# Fitting a nanobody to MraZ

How does a binder cover a surface that is both greasy and charged? This site on MraZ, a transcriptional regulator from Alphaproteobacteria, mixes nonpolar side chains with several acids and an arginine. Burying the nonpolar groups pays, but taking water from a charge is costly unless a partner replaces it.

Target sequence: MSDYFISCALNAIDGKNRLSIPADYRQVIFARTATKDLRLAPSRNATCLVGFDRDRPDQLMADHRARFASENSRERDRDATQIFSGMVPLTIDDAGRVVLPPVLKRLRKIEGHAFFIGLGDYFEIWDPWVYLATDDADEVALETLREELLARKLPIDGPPA

Starting nanobody: QVQLVESGGGLVQTGDSLRLSCAASGRTELIAGMGWFRQAPGKERELVAAIKFVDDKPYYADFAKGRFTISRDNAKNMLYLRMSSLKPEDTAVYYCAASEHFRGVTDEEKYAYWGQGTQVTVSS

Co-folded model of the target and the binder:
Amino acid sequence: MSDYFISCALNAIDGKNRLSIPADYRQVIFARTATKDLRLAPSRNATCLVGFDRDRPDQLMADHRARFASENSRERDRDATQIFSGMVPLTIDDAGRVVLPPVLKRLRKIEGHAFFIGLGDYFEIWDPWVYLATDDADEVALETLREELLARKLPIDGPPA
Amino acid sequence: QVQLVESGGGLVQTGDSLRLSCAASGRTELIAGMGWFRQAPGKERELVAAIKFVDDKPYYADFAKGRFTISRDNAKNMLYLRMSSLKPEDTAVYYCAASEHFRGVTDEEKYAYWGQGTQVTVSS
């Protein structure tokens, strides 16, 4: 039976850059690997982070090999660089949190809040207001985020001052 | 829940400039974007310009590009439309509108809140 990252969540990032990973996401990571080990990387496709268990890079490498017919090329190596070089290993602590590396926050404009979106095999982490501004944002996720922001008395027209 | 009041309309001559203002009040925390629409006599209402609040990204109808500028003052809940090089075909009632939707800011049906309109008349 495969476990999948599903649903959305909005969590605050504290003054020590600690971010709670949703409980059901922690359960998926543990079910797949029997560890609390997590990988985060800048997304290739959007202004967000992607996150997954420590075993997923094997599948990413298999997918990479399937895309390229020639054994070695500049194009193949550049594709691999975009997948793997920015990947950061993290461990979820006993409170269910990780410390977000400042470089990843800066590269994806994540400040005081993180919006999680499950994509089945992996998940995304967005700055909420970057997500609201994104042209290809999912309508259901947008409305979920809108309701979460309003419930917390956070503005929908831009990040708080 | 949201009230919109336009001002700044009037009679001007071809080539003149005019600035329209729109004051938003009430539950303005619900607004994700605003726009200006216009309706000339005998014509359907059409988009002039819109602005997406989260990034202040403007959108313009083709006839407005290069001549009109949409802007807002977030602190004062004000929307502006600066119109320059006005022509007689710009004569219309101009409406301020607000939307709770994050997408489709150029789509009139996304706008739930409307002002009463302000007349702009451009003479030869």

All structures and binding outcomes here are computed, and none is measured. Numbering runs sequentially along each chain, without an antibody numbering scheme. Mutations are always in the binder, and each round is compared with the template, the best design so far. Only improvements are carried forward.

## Round 1

Problem: Binder E29 in CDR1 grazes target L150 and I156. V54 in CDR2 rests on target W129, L132, A133 and D157, and F102 in CDR3 on L132, L142, R146 and I156. Does E29K+V54K+F102Y reduce affinity?

Solution: Yes, predicted affinity falls sharply. No reliable pose emerges. Adding a charge and a hydroxyl to largely nonpolar contacts may be costly, but the three effects cannot be separated.

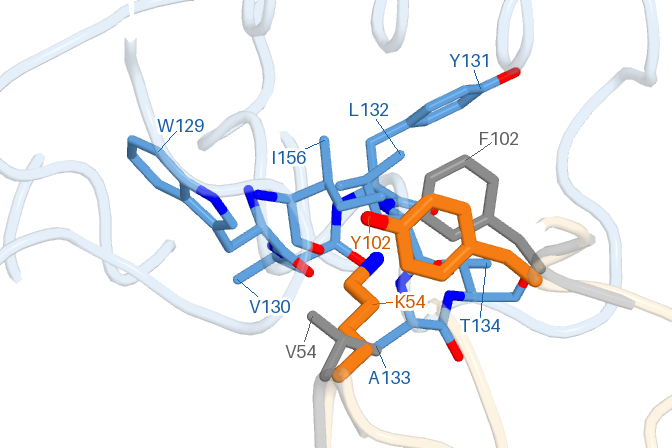
F102Y and V54K, overlaid on the template's pose near target W129, L132, A133 and I156, with old side chains gray, new ones orange and target residues blue. Throughout, dashed lines are the polar contacts of just the one model drawn; the description keeps to bonds found in a majority of the models.

## Round 2

Problem: Binder E100 in CDR3 holds target R146 through a salt bridge and a backbone hydrogen bond. Does E100L disrupt association?

Solution: Yes, modelled association weakens, and the pose becomes uncertain. Leucine cannot pair with arginine's charge, which probably explains the loss.

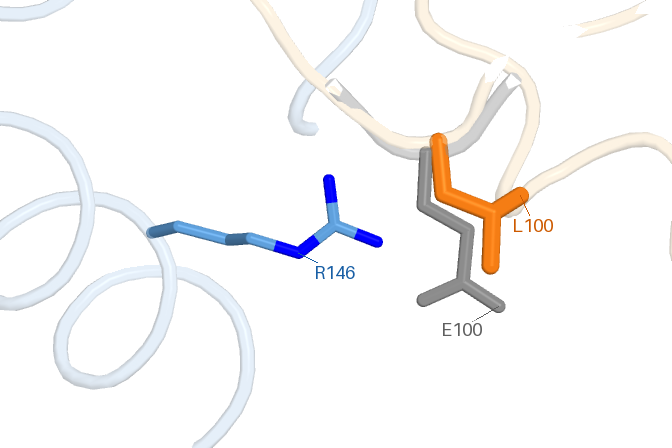
E100L beside target R146.

## Round 3

Problem: Binder L30 in CDR1 hydrogen-bonds through its backbone to target R146. In CDR2, F53 lies against target D157 and K57 brushes D135. What's the verdict on L30F+F53W+K57R?

Solution: Unfavorable: much weaker predicted binding, with no dependable pose. All three side chains grow, so crowding is possible, though no culprit is isolated.

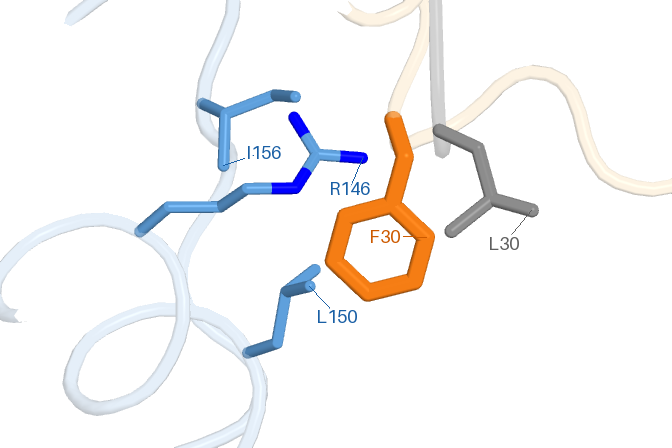
L30F, overlaid on the template's pose near target R146, L150 and I156.

## Round 4

Problem: Binder L30 bonds to target R146, its CDR1 neighbor A32 skims target I156, and F102 covers the patch around target L142. Would L30Y+A32Y+F102N be a step backward?

Solution: Yes, computed binding worsens greatly, and the binder has no clear placement. Asparagine offers little nonpolar surface, while two tyrosines may crowd CDR1; either could contribute.

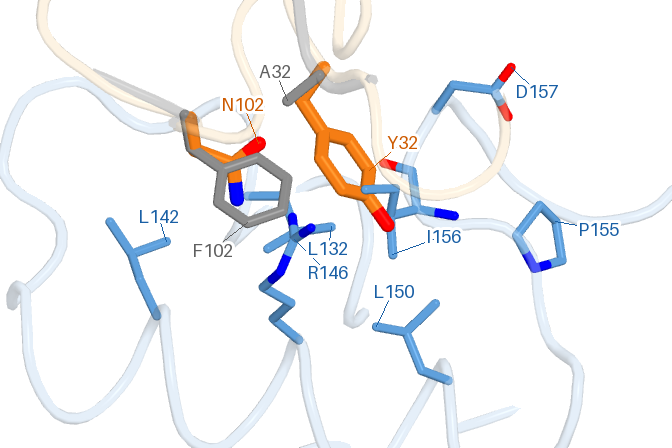
F102N and A32Y, overlaid on the template's pose near target L132, L142, R146 and I156.

## Round 5

Problem: The ring of binder F102 contacts target L132, L142, R146 and I156. Does F102D alone reduce affinity?

Solution: Yes, predicted affinity drops steeply, leaving no trustworthy pose. Aspartate could in principle pair with R146, but the three aliphatic neighbors apparently need a nonpolar partner more.

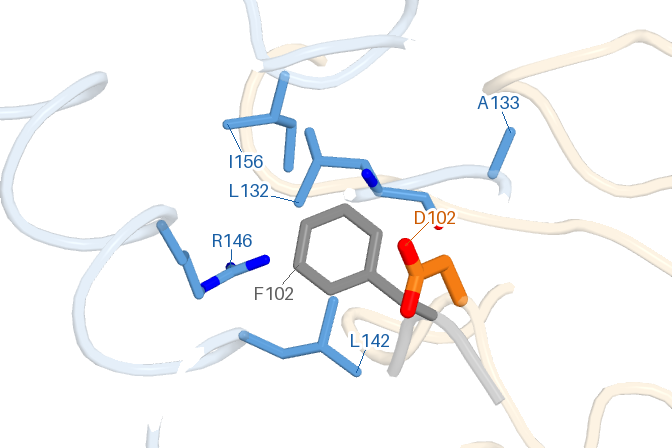
F102D, overlaid on the template's pose among target L132, L142, R146 and I156.

## Round 6

Problem: Binder L30 reaches target R146 through its main chain. Does L30I disrupt association?

Solution: No, modelled association is essentially unaffected, and the template stays. I30 only grazes R146 and I156, without the hydrogen bond. Salt bridges appear from binder R72 to target D157 and from binder R103 to target E139, perhaps compensating.

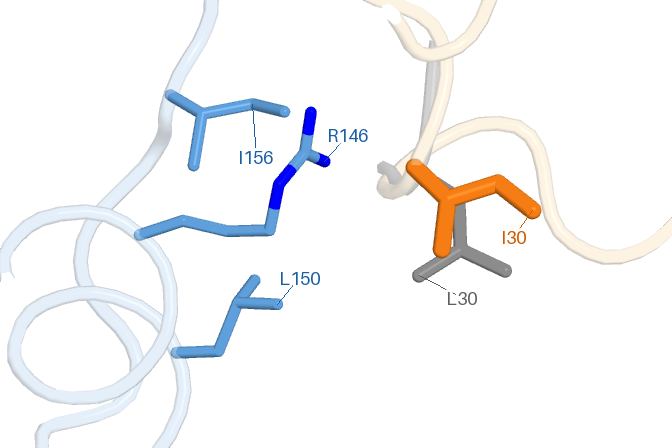
L30I near target R146, L150 and I156.

## Round 7

Problem: Binder I31 in CDR1 lightly touches target I156 and D157. K52 in CDR2 rests on target A133, hydrogen-bonds to its backbone and pairs with D135. F102 covers the leucine-rich patch. What's the verdict on I31P+K52R+F102Y?

Solution: Unfavorable: far weaker predicted binding, without a settled pose. Proline constrains the loop, arginine reshapes a charged contact and tyrosine adds polarity. F102Y appears in both this loss and round 1, but never alone.

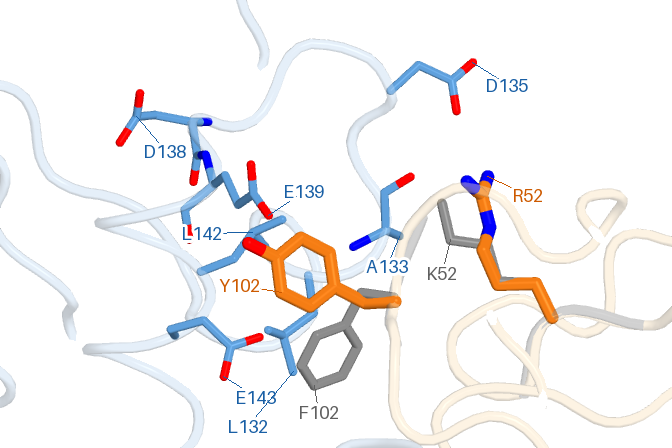
F102Y and K52R, overlaid on the template's pose near target L132, A133, D135 and L142.

## Round 8

Problem: Binder L30 bonds to target R146, and F53 meets target D157. R103 in CDR3 hydrogen-bonds to the backbone of target D135 and A137 and leans on L142. Would L30Q+F53V+R103I be a step backward?

Solution: Yes, a large one in the prediction, with no convincing pose. Isoleucine's side chain cannot donate hydrogen bonds to the target loop, although the other mutations may share the blame.

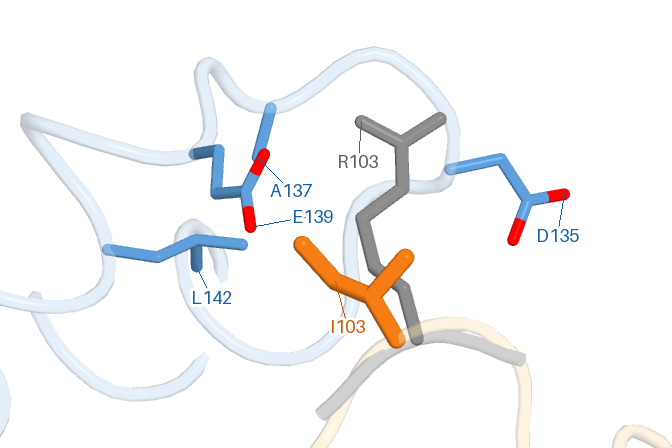
R103I, overlaid on the template's pose near target D135, A137, E139 and L142.

## Round 9

Problem: In binder CDR2, F53 contacts target D157, V54 nestles against W129, L132, A133 and D157, and K57 brushes D135. Does F53Y+V54L+K57L reduce affinity?

Solution: Yes, expected affinity is much lower, and the pose is unresolved. Leucine may overfill valine's space, or losing a positive charge near D135 may matter.

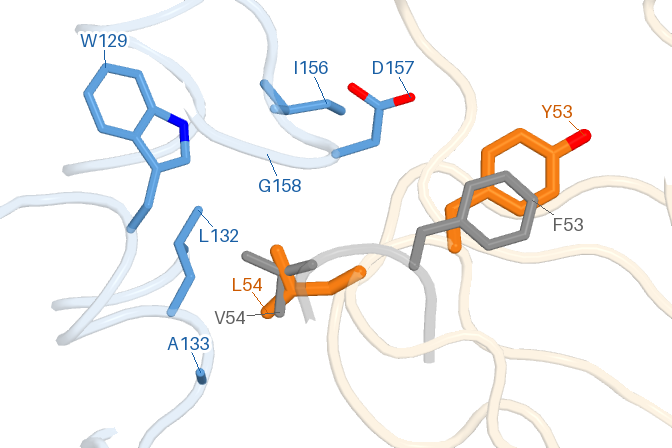
V54L and F53Y near target W129, L132, A133 and D157.

## Round 10

Problem: Binder K52 pairs with target D135 and both touches and hydrogen-bonds to A133. Does K52I disrupt association?

Solution: Yes, modelled association is severely disrupted, with no credible pose. Isoleucine keeps a hydrocarbon surface, so the loss likely reflects lysine's missing reach and charged tip.

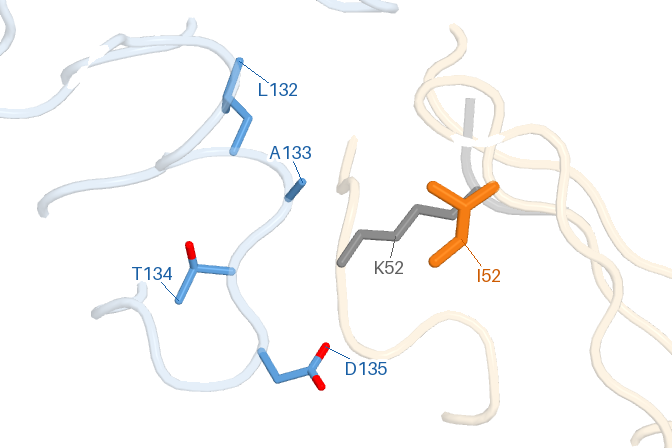
K52I beside target L132, A133, T134 and D135.

## Round 11

Problem: Binder L30 makes its backbone hydrogen bond to target R146. What's the verdict on L30V?

Solution: Indifferent: no real change in predicted binding, so L30 stays. Like isoleucine, valine loses the bond and just skims R146 and I156. This position seems to tolerate different aliphatic shapes.

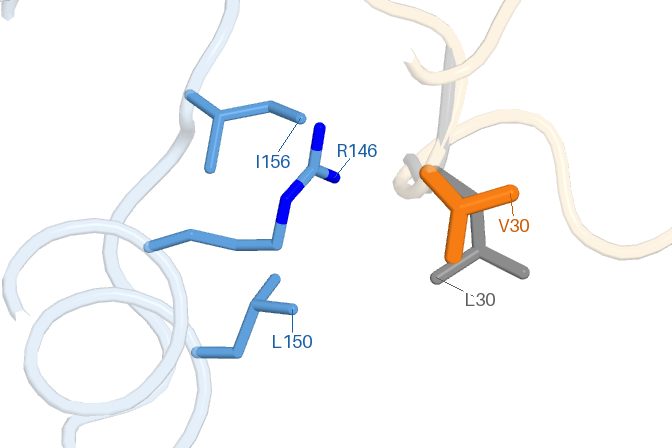
L30V near target R146, L150 and I156.

## Round 12

Problem: Binder R103 touches target L142 and donates hydrogen bonds to the backbone of D135 and A137. Would R103K be a step backward?

Solution: No, a predicted step forward, and K103 enters the template. Lysine gives up the D135 bond, keeps the A137 bond, lies against A137, E139 and L142, and forms a salt bridge with E139. Its slimmer tip may fit this acidic corner better.

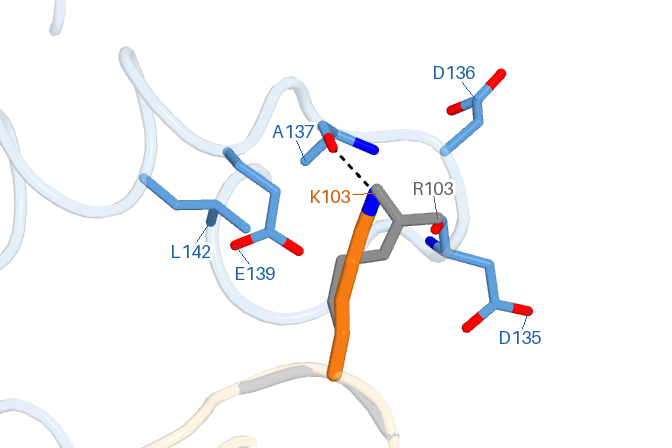
R103K near target D135, A137, E139 and L142.

## Round 13

Problem: Binder K110 in CDR3 has no lasting contact with the target. Does K110R reduce affinity?

Solution: No, it raises predicted affinity, and R110 joins the template. Arginine forms a salt bridge with target E139, probably because its longer side chain and broad tip span a gap that lysine does not.

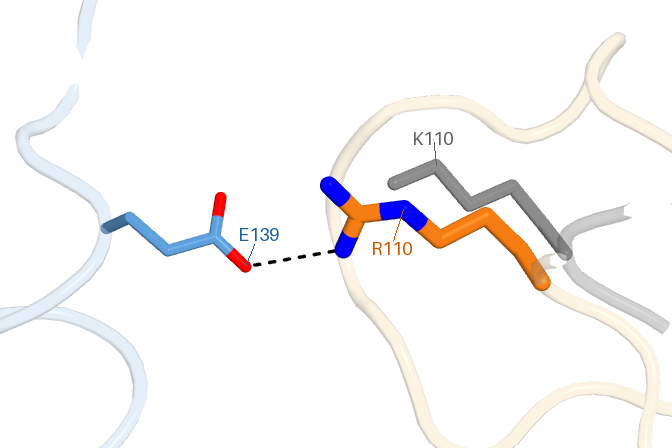
K110R beside target E139.

## Round 14

Problem: Binder H101 in CDR3 makes only glancing contact with target E139. Does H101L disrupt association?

Solution: Yes, computed association suffers badly. L101 merely grazes target E143, and binder K52 loses a hydrogen bond that the current template makes to the backbone of target L132. The ring may help support the loop, but the contacts do not fully explain so large a loss.

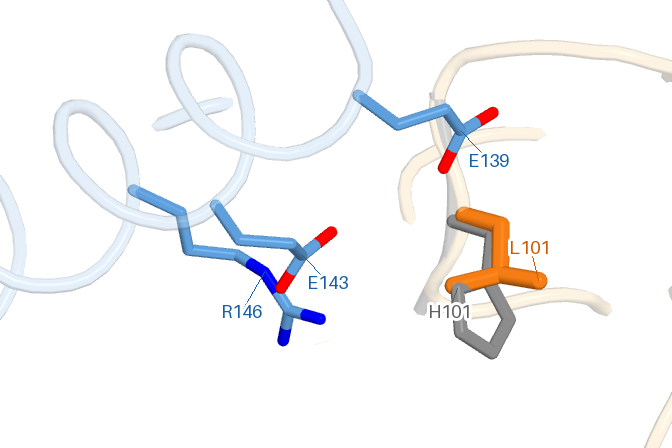
H101L near target E139, E143 and R146.

## Round 15

Problem: Binder I31 brushes target I156 and D157, A32 brushes I156, and D55 in CDR2 rests on target A133. What's the verdict on I31L+A32Q+D55Y?

Solution: Unfavorable: much weaker predicted binding. L31 loses steady contact, and Q32 grazes R146 and I156. Y55 spreads over target W129, A133 and P159, and binder Y59 touches and hydrogen-bonds to target D135. However, K52 loses its grip on A133, and F53 leaves D157. The new contacts seem to displace more valuable ones.

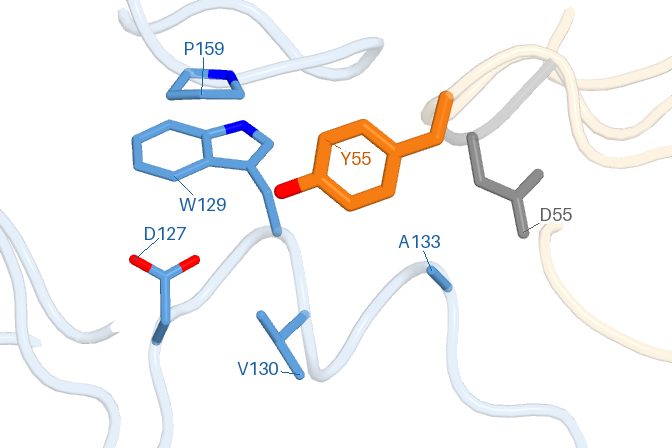
D55Y near target W129, A133 and P159.

## Round 16

Problem: In the template carrying K103 and R110, binder E100 lies against target R146 as well as making its salt bridge and backbone hydrogen bond. Would E100L be a step backward here?

Solution: Yes, predicted binding worsens greatly, and no stable placement emerges. As in round 2, R146 appears to need its acidic partner; gains elsewhere do not replace it.

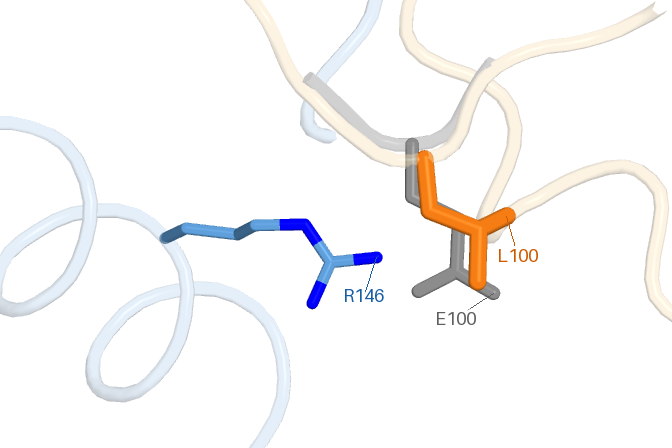
E100L, overlaid on the template's pose beside target R146.

## Round 17

Problem: Binder D55 rests on target A133, H101 grazes target E139, and G104 in CDR3 has no steady contact. Does D55N+H101F+G104N reduce affinity?

Solution: No, predicted affinity rises, and all three enter the template. N55 stays on A133, F101 settles against target E143, and N104 makes no lasting contact. Binder K52 loses its hydrogen bond to A133. A flat ring may pack where leucine could not, and removing a negative charge may suit this acidic site, but no mutation can be credited individually.

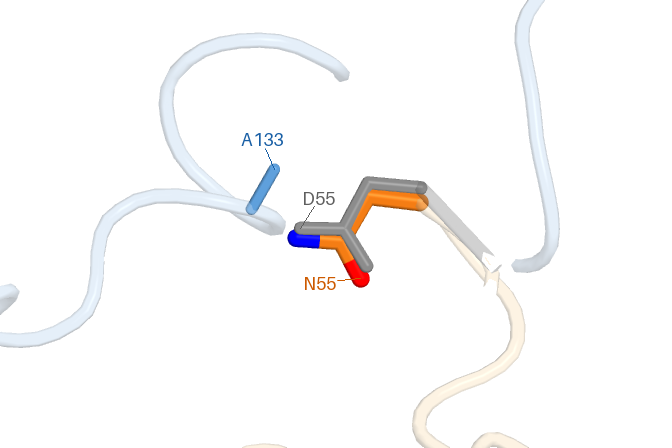
D55N beside target A133.

## Round 18

Problem: Binder L30 bonds to target R146, F53 lies on D157, and R110 pairs with E139. Does L30V+F53L+R110K disrupt association?

Solution: Yes, modelled association weakens. V30 keeps the backbone bond and L53 still meets D157, but K110 loses E139 and binder F101 leaves E143. Given rounds 11 and 13, R110K is the likeliest cause, though F53L may contribute.

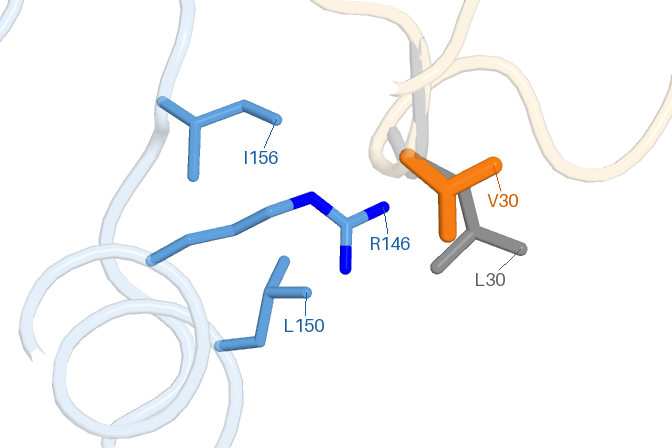
L30V near target R146, L150 and I156.

## What the target wants

The best design comes from round 17 and carries D55N+H101F+R103K+G104N+K110R. It is predicted to bind far better than the start, with a confidently modelled interface.

Final nanobody: QVQLVESGGGLVQTGDSLRLSCAASGRTELIAGMGWFRQAPGKERELVAAIKFVNDKPYYADFAKGRFTISRDNAKNMLYLRMSSLKPEDTAVYYCAASEFFKNVTDEERYAYWGQGTQVTVSS

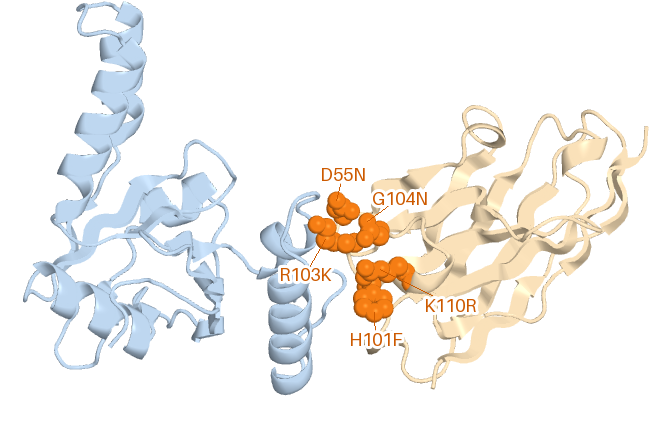
The final complex, with the target pale blue, the binder pale orange and side chains that differ from the start as orange spheres.

The predictions favor a nonpolar center ringed by well-placed charges. Binder F102 covers target L132, L142, R146 and I156, while V54 meets W129, L132, A133 and D157. Binder F53, N55 and F101 add packing on target D157, A133 and E143, respectively, although their individual worth is untested.

Around that center, the models favor an acid at binder position 100 for target R146, and arginine at 110 for target E139. Lysine suits positions 52 and 103, which in the final model bond to the backbone of target L132 and A137, while binder K57 pairs with target D135. Position 30 tolerates leucine, isoleucine or valine.

The predictions argue against replacing the charges at 52 or 100 with aliphatic side chains, putting an acid at 102, or using leucine at 101. Extra bulk in CDR1 and CDR2 also fares poorly, though only combinations test it.